User: A tyrosine sits among the leucines of one helix in my target, the polyketide cyclase / dehydrase and lipid transport protein from Enhygromyxa salina. How does my 66-residue minibinder meet it?

Target: MAKVFSTRVDIAASAERVWKILADLEGYSAWNPFTPRIETTFVVGDPIVLHVSFDGAKPRRQVEILRSWAPGEQLCWGMTIGPAWLFRAERVQRVEVLGDQRCRYVSEDAFAGALSPVVELLYGGKVQRGFDALGAALKRRAESGAAQRTIAR

Starting binder: MSEKEKKLKEEATKAFKELVEEAKKLEEEEREGSSLEEIAKIFLRLAKKYGKEFLKVVKELSKALQ

Backbone model:
């Protein structure tokens, strides 16, 4: 039984600009309300440390495993607890090209395993709200640069 | 459903509700990181004690909260 949390946000900027923002982890504290800090070696299979803020609360440390770091294609990490039937989670972020200055950010997080309904009860609303806040903030940041460049000519 | 199955379901339901309350309490303790490993240990103990009926209850009650 799998549950997918997702957000999809249309952004009036190039996919390239959105990927530069997503790949710039040092910049996250300035815009990302959900994970203001992420630490990674960029090596697939290594731990990735997410500092997660639910609903504006002080970030808490969450350690997962990096599964893909491929700006321009996708970013992916996940976790397991115990055997695979107990709990698995996988977060995927990607960007769909809609035009020269139009794209769609997509974030999906899938929970699976027998424990997943408990995790959903505890965190599901917080995760969905966090994804939505991140998507809105990403849109604002991506479009602010495009709008400033346009205005300045 | 037999009377024995009804009683097992009732006991598993109570156990699941107690797990959820304990999980909420663990999360309120402001831990560094998450309490998922502790919650998983309680979950596994209950799954061993009540078998497949506990897993059915988890699925049913979790859907009701959607």
């Amino acid at each position: 039984m799998a549950k997918v949390f997702s957000t999809r946000v249309d952004i009036a900027a190039s996919a390239e600009r959105v990927w530069k923002i997503l790949a710039d982890l040092e910049g996250y504290s300035a815009w990302n309300p959900f994970t203001p800090r992420i630490e990674t070696t960029f090596v697939v299979g290594d731990p990735i440390v997410l500092h997660v803020s639910f609903d504006g609360a002080k970030p808490r440390r969450q350690v997962e495993i990096l599964r893909s770091w491929a700006p321009g294609e996708q970013l992916c990490w996940g976790m397991t607890i115990g055997p695979a039937w107990l709990f698995r989670a996988e977060r995927v972020q990607r960007v769909e090209v809609l035009g020269d200055q139009r794209c769609r950010y997509v974030s999906e997080d899938a929970f699976a395993g027998a424990l997943s309904p408990v995790v959903e009860l505890l965190y599901g609303g917080k995760v969905q709200r966090g994804f939505d806040a991140l998507g809105a903030a990403l849109k604002r940041r991506a479009e602010s640069g495009a709008a400033q460049r346009t205005i300045a000519r | 459903m037999s009377e024995k199955e009804k009683k097992l379901k009732e006991e598993a339901t109570k156990a699941f509700k107690e797990l959820v309350e304990e999980a909420k309490k663990l999360e309120e303790e402001e831990r560094e990181g998450s309490s998922l490993e502790e919650i998983a240990k309680i979950f596994l103990r209950l799954a061993k004690k009540y078998g497949k009926e506990f897993l059915k209850v988890v699925k049913e009650l979790s859907k009701a909260l959607q």

Expert: That is target Y123, which hydrogen-bonds to binder E27. Everything said here about structures and binding is computed, not measured.

User: Binder R31 grazes target R60, and binder A40 grazes target I81, L86 and L115. How would R31→W + A40→V fare against the start?

Expert: Likely far worse. The tryptophan rests on target R60 and the valine on I81, while binder L36 loses target Y123. Added bulk may disturb the fit, but either substitution could be responsible.

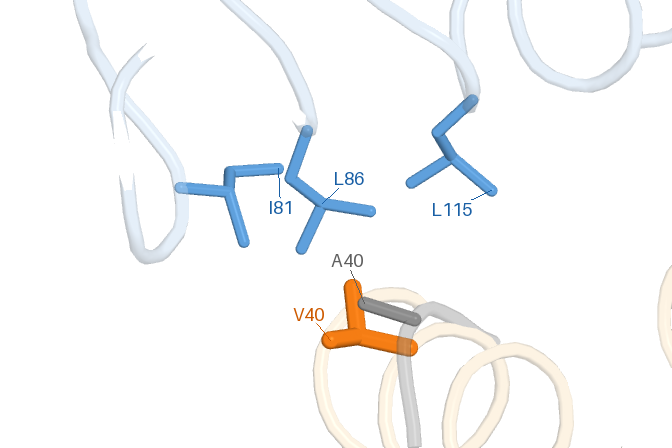
A40→V beside target I81, L86 and L115, with the old side chain gray, the new one orange and target residues blue. Each close-up shows one of several predicted models, with close polar atoms joined by dashes; some don't hold up in repeat predictions, and the text doesn't count them.

User: Binder E30 has no stable partner, while L44 lies against target W85 and L86. Does binding get better or worse with E30→D + L44→G?

Expert: Most likely neither. Glycine gives up that packing, but the aspartate forms a salt bridge with target K58, and the binder's loop gains backbone hydrogen bonds to target R60 and R61. Gains and losses may cancel.

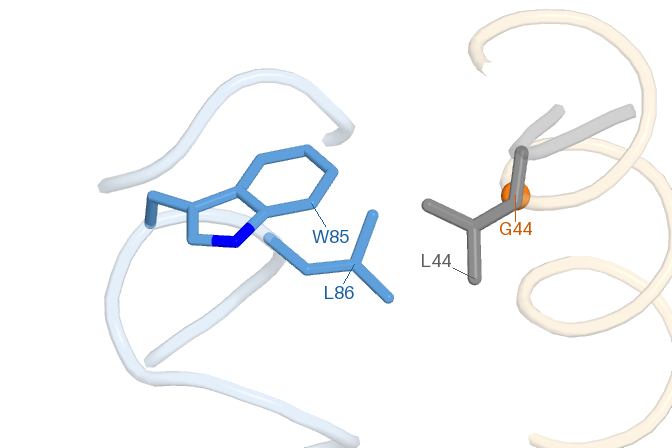
L44→G beside target W85 and L86.

User: Binder F16 brushes target V118 and L121, and E27 pairs with target R60 as well as Y123. Which way, if any, would F16→W + E27→L move binding?

Expert: Downward, in the prediction. The tryptophan packs against target V118 and L121, and the leucine against L122 and Y123. That probably fails to repay the glutamate's lost salt bridge and hydrogen bond.

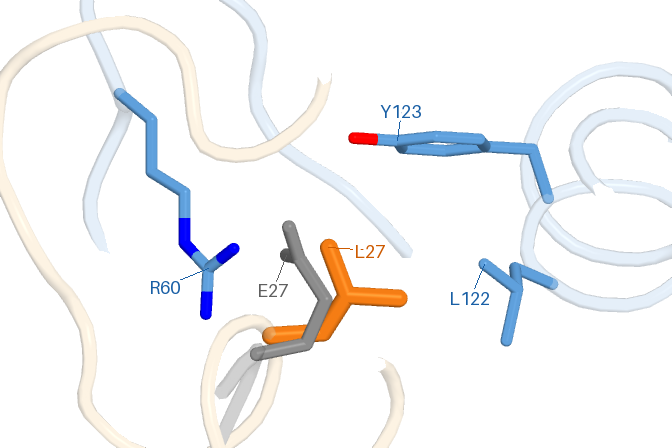
E27→L beside target R60, L122 and Y123.

User: Binder K24 skims target L122. Is K24→R + E27→H + R31→K, which also replaces two neighbours of target R60, bad news?

Expert: Yes, predicted binding is worse. The arginine reaches target L121, the histidine hydrogen-bonds to target K126 and the L122 backbone, and the lysine only grazes R60. The missing salt bridge is again a plausible cause.

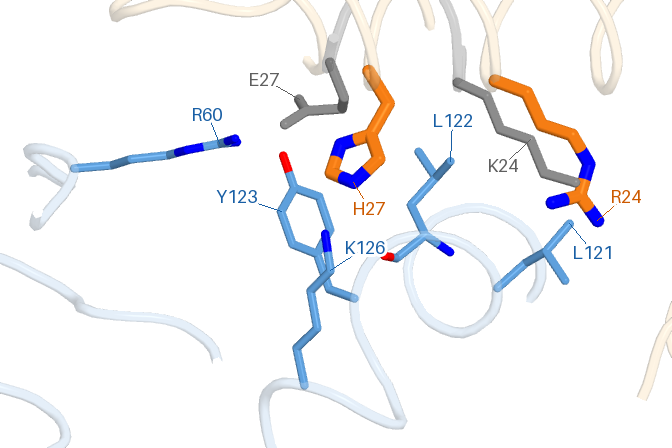
E27→H and K24→R beside target R60, L121, L122, Y123 and K126.

User: Binder E32, in the loop, lightly touches target R61. How would E32→Q fare?

Expert: Likely on par with the running best, still the starting design. The glutamine finds no lasting partner, and binder L36 picks up target M79. The charge at binder position 32 seems to matter little here.

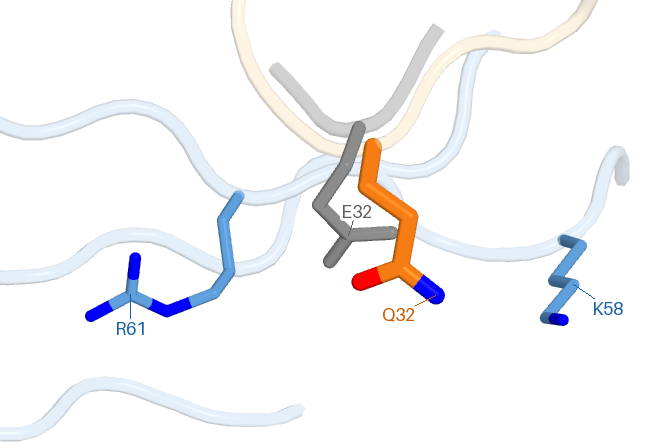
E32→Q beside target K58 and R61.

User: Binder S35, just before the second helix, brushes target Y123. Is binding better or worse with S35→P?

Expert: Better, most likely, and this becomes the running best. Proline only grazes target R60 and Y123, but binder E29 and R31 now engage R60, and binder E27 gains a salt bridge to target K126. Proline restricts the backbone, so it may hold the loop in a useful shape.

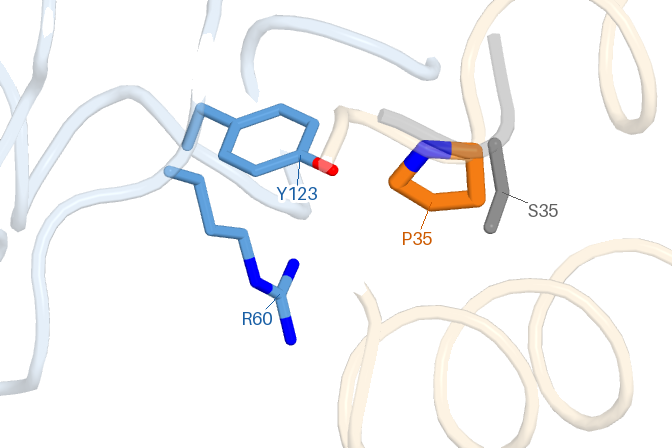
S35→P beside target R60 and Y123.

User: Binder G33 skims target R60 and R61, while F43 nestles against target L86, A114, L115 and V118. Where would G33→D + F43→K move binding?

Expert: Sharply downward, by prediction. No reliable bound arrangement emerges, so new contacts cannot be described. Putting a charge into that hydrophobic patch is probably costly, though losing the flexible glycine could also hurt.

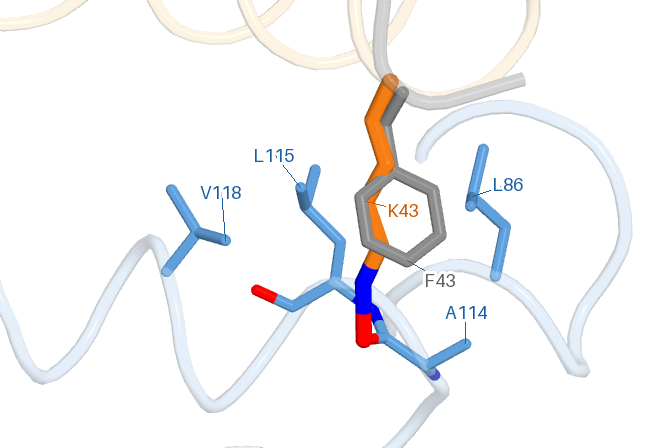
F43→K beside target L86, A114, L115 and V118.

User: Is A40→L alone bad news, where the alanine just reaches target I81, L86 and L115?

Expert: Yes, expected binding is far worse. Leucine packs against target I81 and L86, but binder L44 loses target W85. Even a hydrophobic side chain may be too large for this gap.

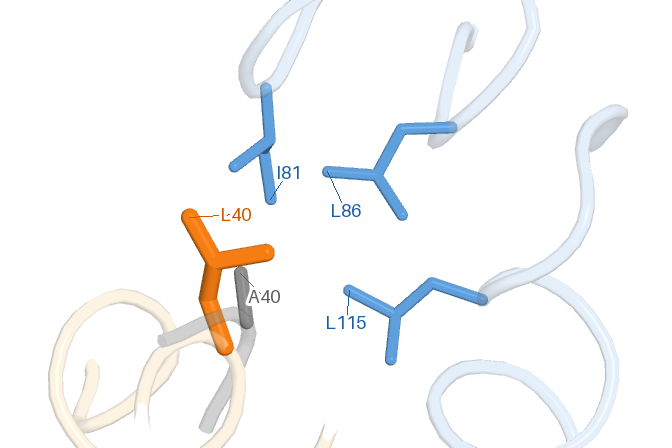
A40→L beside target I81, L86 and L115.

User: Were the binder to carry A40→H at that same spot, how would it fare?

Expert: Likely far worse than the running best. Histidine meets target I81 and the binder shifts, with its V20 leaving target L121 and its A23 leaving target L122. The ring seemingly fits only by displacing the binder.

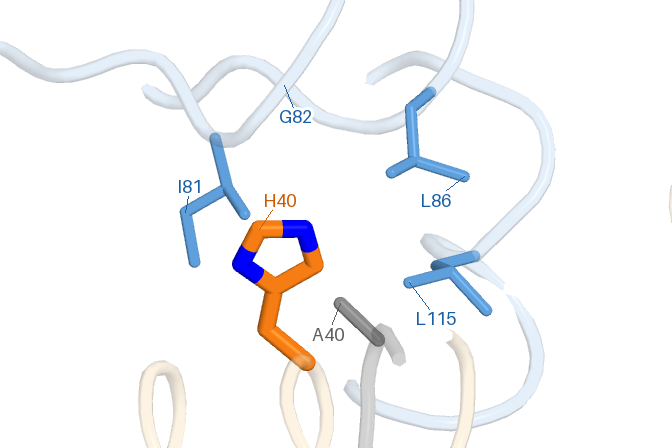
A40→H beside target I81, G82, L86 and L115.

User: Binder L65 rests on target L121, and Q66 hydrogen-bonds to target E120. Changing both with that alanine, is A40→K + L65→D + Q66→R better or worse?

Expert: Much worse, most likely. The lysine lies against target I81, the contacts at the binder's tip are lost, and the binder shifts. This fits crowding at position 40, although the other substitutions may share the blame.

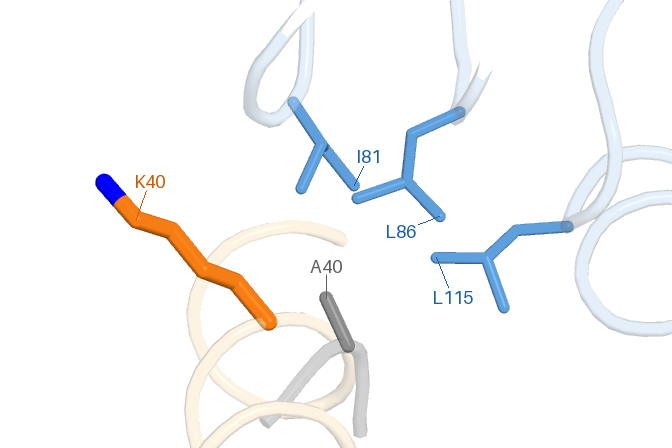
A40→K beside target I81, L86 and L115.

User: Binder E32 shares a backbone hydrogen bond with target R61, P35 grazes target R60 and Y123, and L36 contacts target I81, V119 and Y123. Which way would E32→D + P35→I + L36→N move binding?

Expert: Far downward, as modelled. The aspartate still bonds to target R61 and the isoleucine brushes Y123, but the asparagine holds nothing. Losing the leucine's packing, the proline's rigidity or both could explain it.

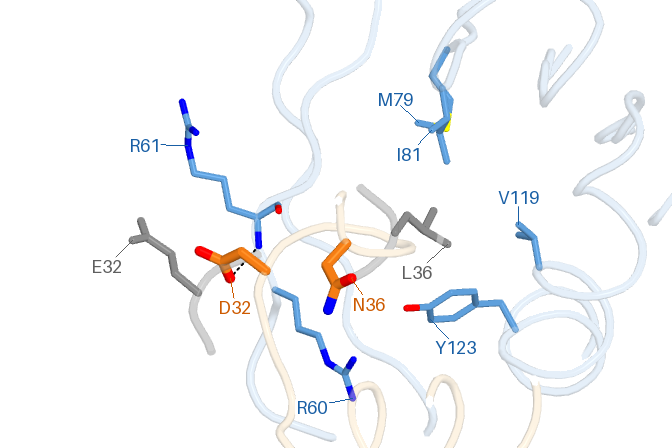
L36→N and E32→D beside target R61, I81, V119 and Y123.

User: Binder V20 sits against target L121, and L44 against target W85 and L86. Is V20→I + L44→E bad news?

Expert: No, it is predicted good news, and both substitutions join the running best. Each keeps its predecessor's partners, while binder E27 and L36 lose some of theirs, so the contacts don't explain the gain. Neither substitution can be credited alone.

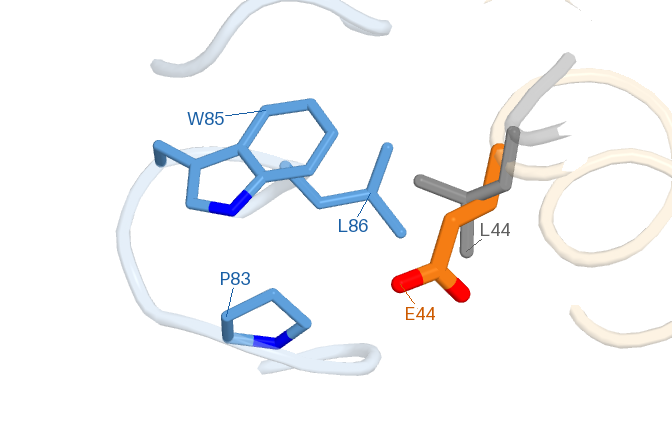
L44→E beside target P83, W85 and L86.

User: Binder E27 still holds target R60 and Y123, while binder F16 and A40 keep their light hydrophobic contacts. How would F16→I + E27→V + A40→S fare?

Expert: Likely far worse. Isoleucine and serine make only glancing contact, and valine packs against target L122 and Y123 without the salt bridge. Binder E44 and V58 also lose packing. The glutamate's removal probably contributes, but is not isolated.

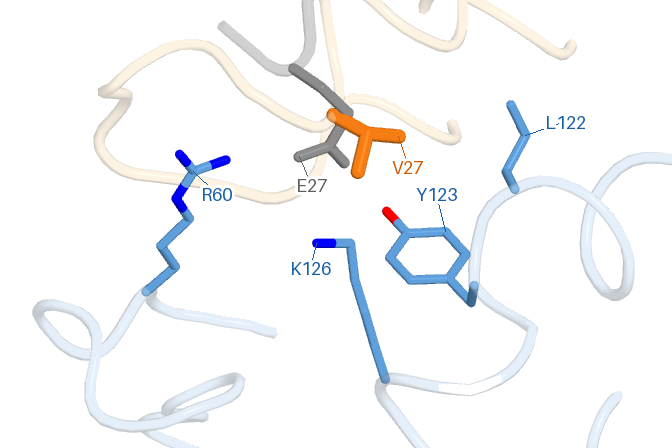
E27→V beside target R60, L122, Y123 and K126.

User: E27→D + F43→G + E44→R changes that glutamate and two binder residues lying against target L86. Better or worse?

Expert: Worse, most likely. The aspartate keeps target Y123 but pairs with K126 instead of R60. Glycine hardly reaches target L115, and arginine meets target G82 and L86. The shorter acid and the vacated hydrophobic patch are both plausible costs.

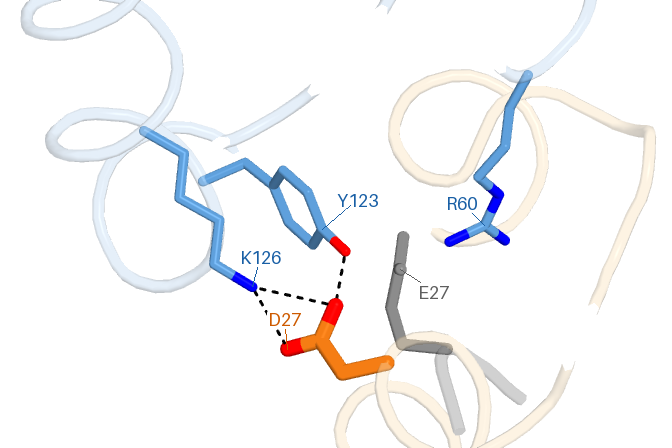
E27→D beside target R60, Y123 and K126.

User: Binder E22 has no regular partner, and S34 skims target R60, R61, Q62 and Y123. Where would E22→R + S34→F move binding?

Expert: It is expected to stay put, so neither is kept. The arginine finds no partner, while the phenylalanine packs against target V52, F54, R60, Q62 and Y123. Binder E27, E29 and R31 lose contacts with target R60, perhaps offsetting that.

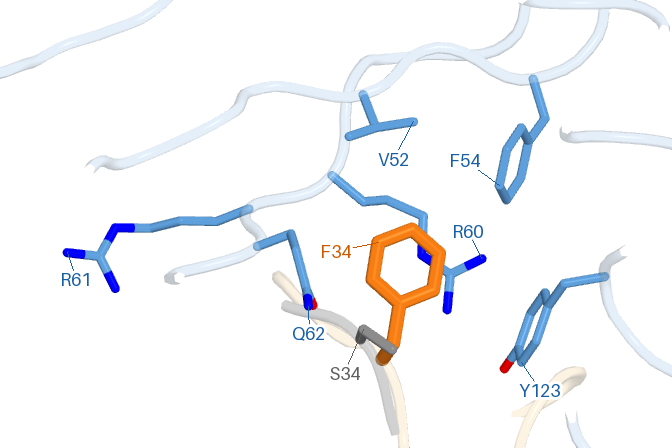
S34→F beside target V52, F54, R60, Q62 and Y123.

User: Binder F43 covers target L86, A114, L115 and V118, and S62 touches target P117. Is F43→L + S62→I bad news?

Expert: Yes, the predicted loss is large. Leucine misses target V118, and although isoleucine keeps target P117, binder V58 loses it. The leucine may underfill its patch, or the isoleucine may crowd its own.

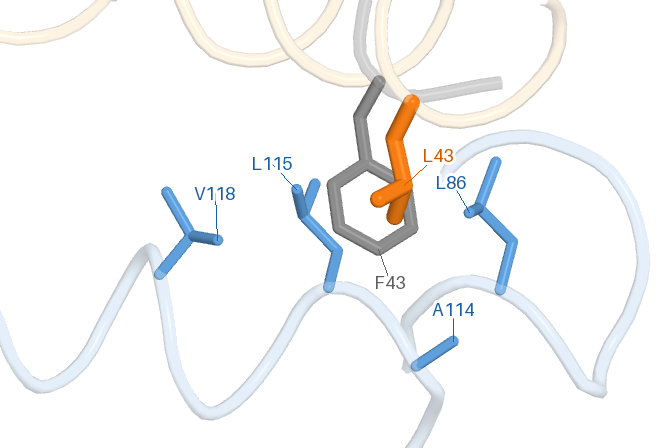
F43→L beside target L86, A114, L115 and V118.

User: Binder L36 now lies against target M79 and I81, E37 grazes target I81, and S62 still meets target P117. How would L36→Q + E37→Q + S62→A fare?

Expert: Likely far worse. The binder shifts, bringing its Q36 against target M79, F87 and V119, its Q37 against target I81 and its A62 against target A114. A polar amide at position 36 may suit those oily surroundings poorly, though the variant doesn't isolate it.

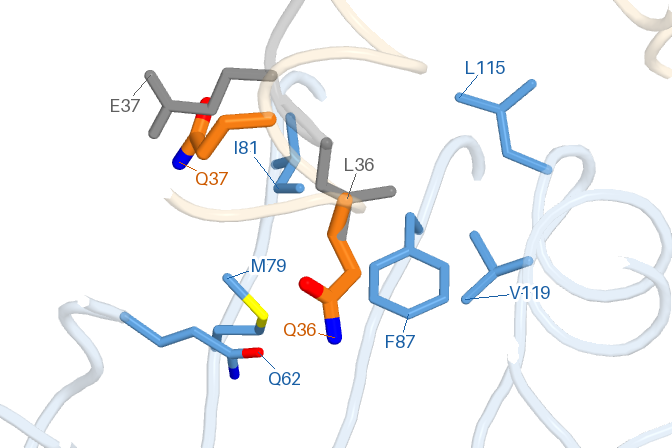
L36→Q and E37→Q beside target M79, I81, F87 and V119.

User: Binder K6 and K17 make no lasting target contact, and S34 still skims target R60, R61, Q62 and Y123. Is binding better or worse with K6→E + K17→F + S34→F?

Expert: Better, most likely, and all three are kept. Binder F34 again packs against target V52, F54, R60, Q62 and Y123, while binder E6 and F17 stay off the target. The same ring brought no gain alongside E22→R, so its contacts alone don't explain this. The other substitutions may act through the binder's fold or charge.

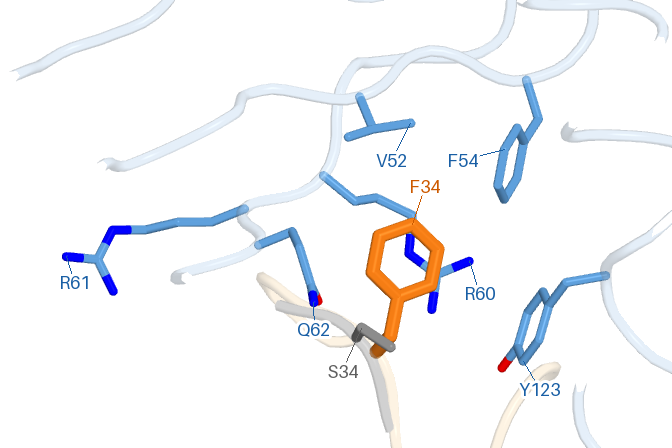
S34→F beside target V52, F54, R60, R61, Q62 and Y123.

User: Which design is best overall?

Expert: The one carrying K6→E + K17→F + V20→I + S34→F + S35→P + L44→E. It is predicted to bind far better than the start, with a confidently modelled interface.

Final binder: MSEKEEKLKEEATKAFFELIEEAKKLEEEEREGFPLEEIAKIFERLAKKYGKEFLKVVKELSKALQ

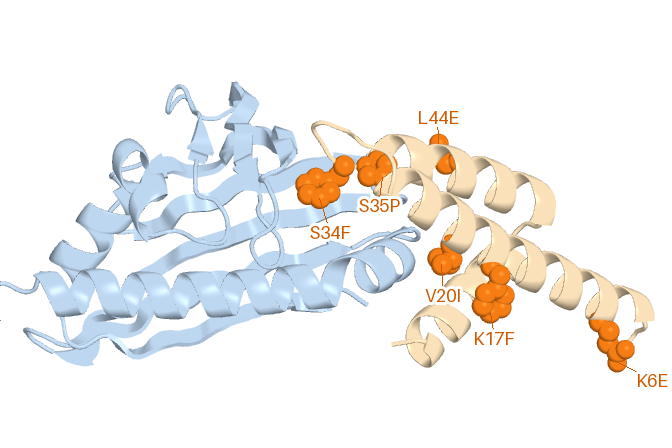
The final complex, with the target pale blue, the binder pale orange and side chains that differ from the start as orange spheres.

User: So what does this target want from a binder?

Expert: The predictions favor hydrophobic cover for the target's helix: binder L19 on target V118, I20 and L65 on target L121, and A23 on target L122, with binder V58 and S62 against target P117. They also favor phenylalanine at binder position 43 for the patch around target L86 and L115, leucine at 36 near target M79, and glutamate at 27 to link target R60 and Y123. Every variant replacing one of those three fares worse, though always with other substitutions present.

In the binder's loop, proline at 35 helps by itself, phenylalanine fits at 34, and the backbone bonds to target R60 and R61. Binder position 44 appears tolerant. The predictions argue against bulky replacements for the binder's alanine at 40 and, less directly, against polar side chains at 36 or 43 and giving up the salt bridge to target R60.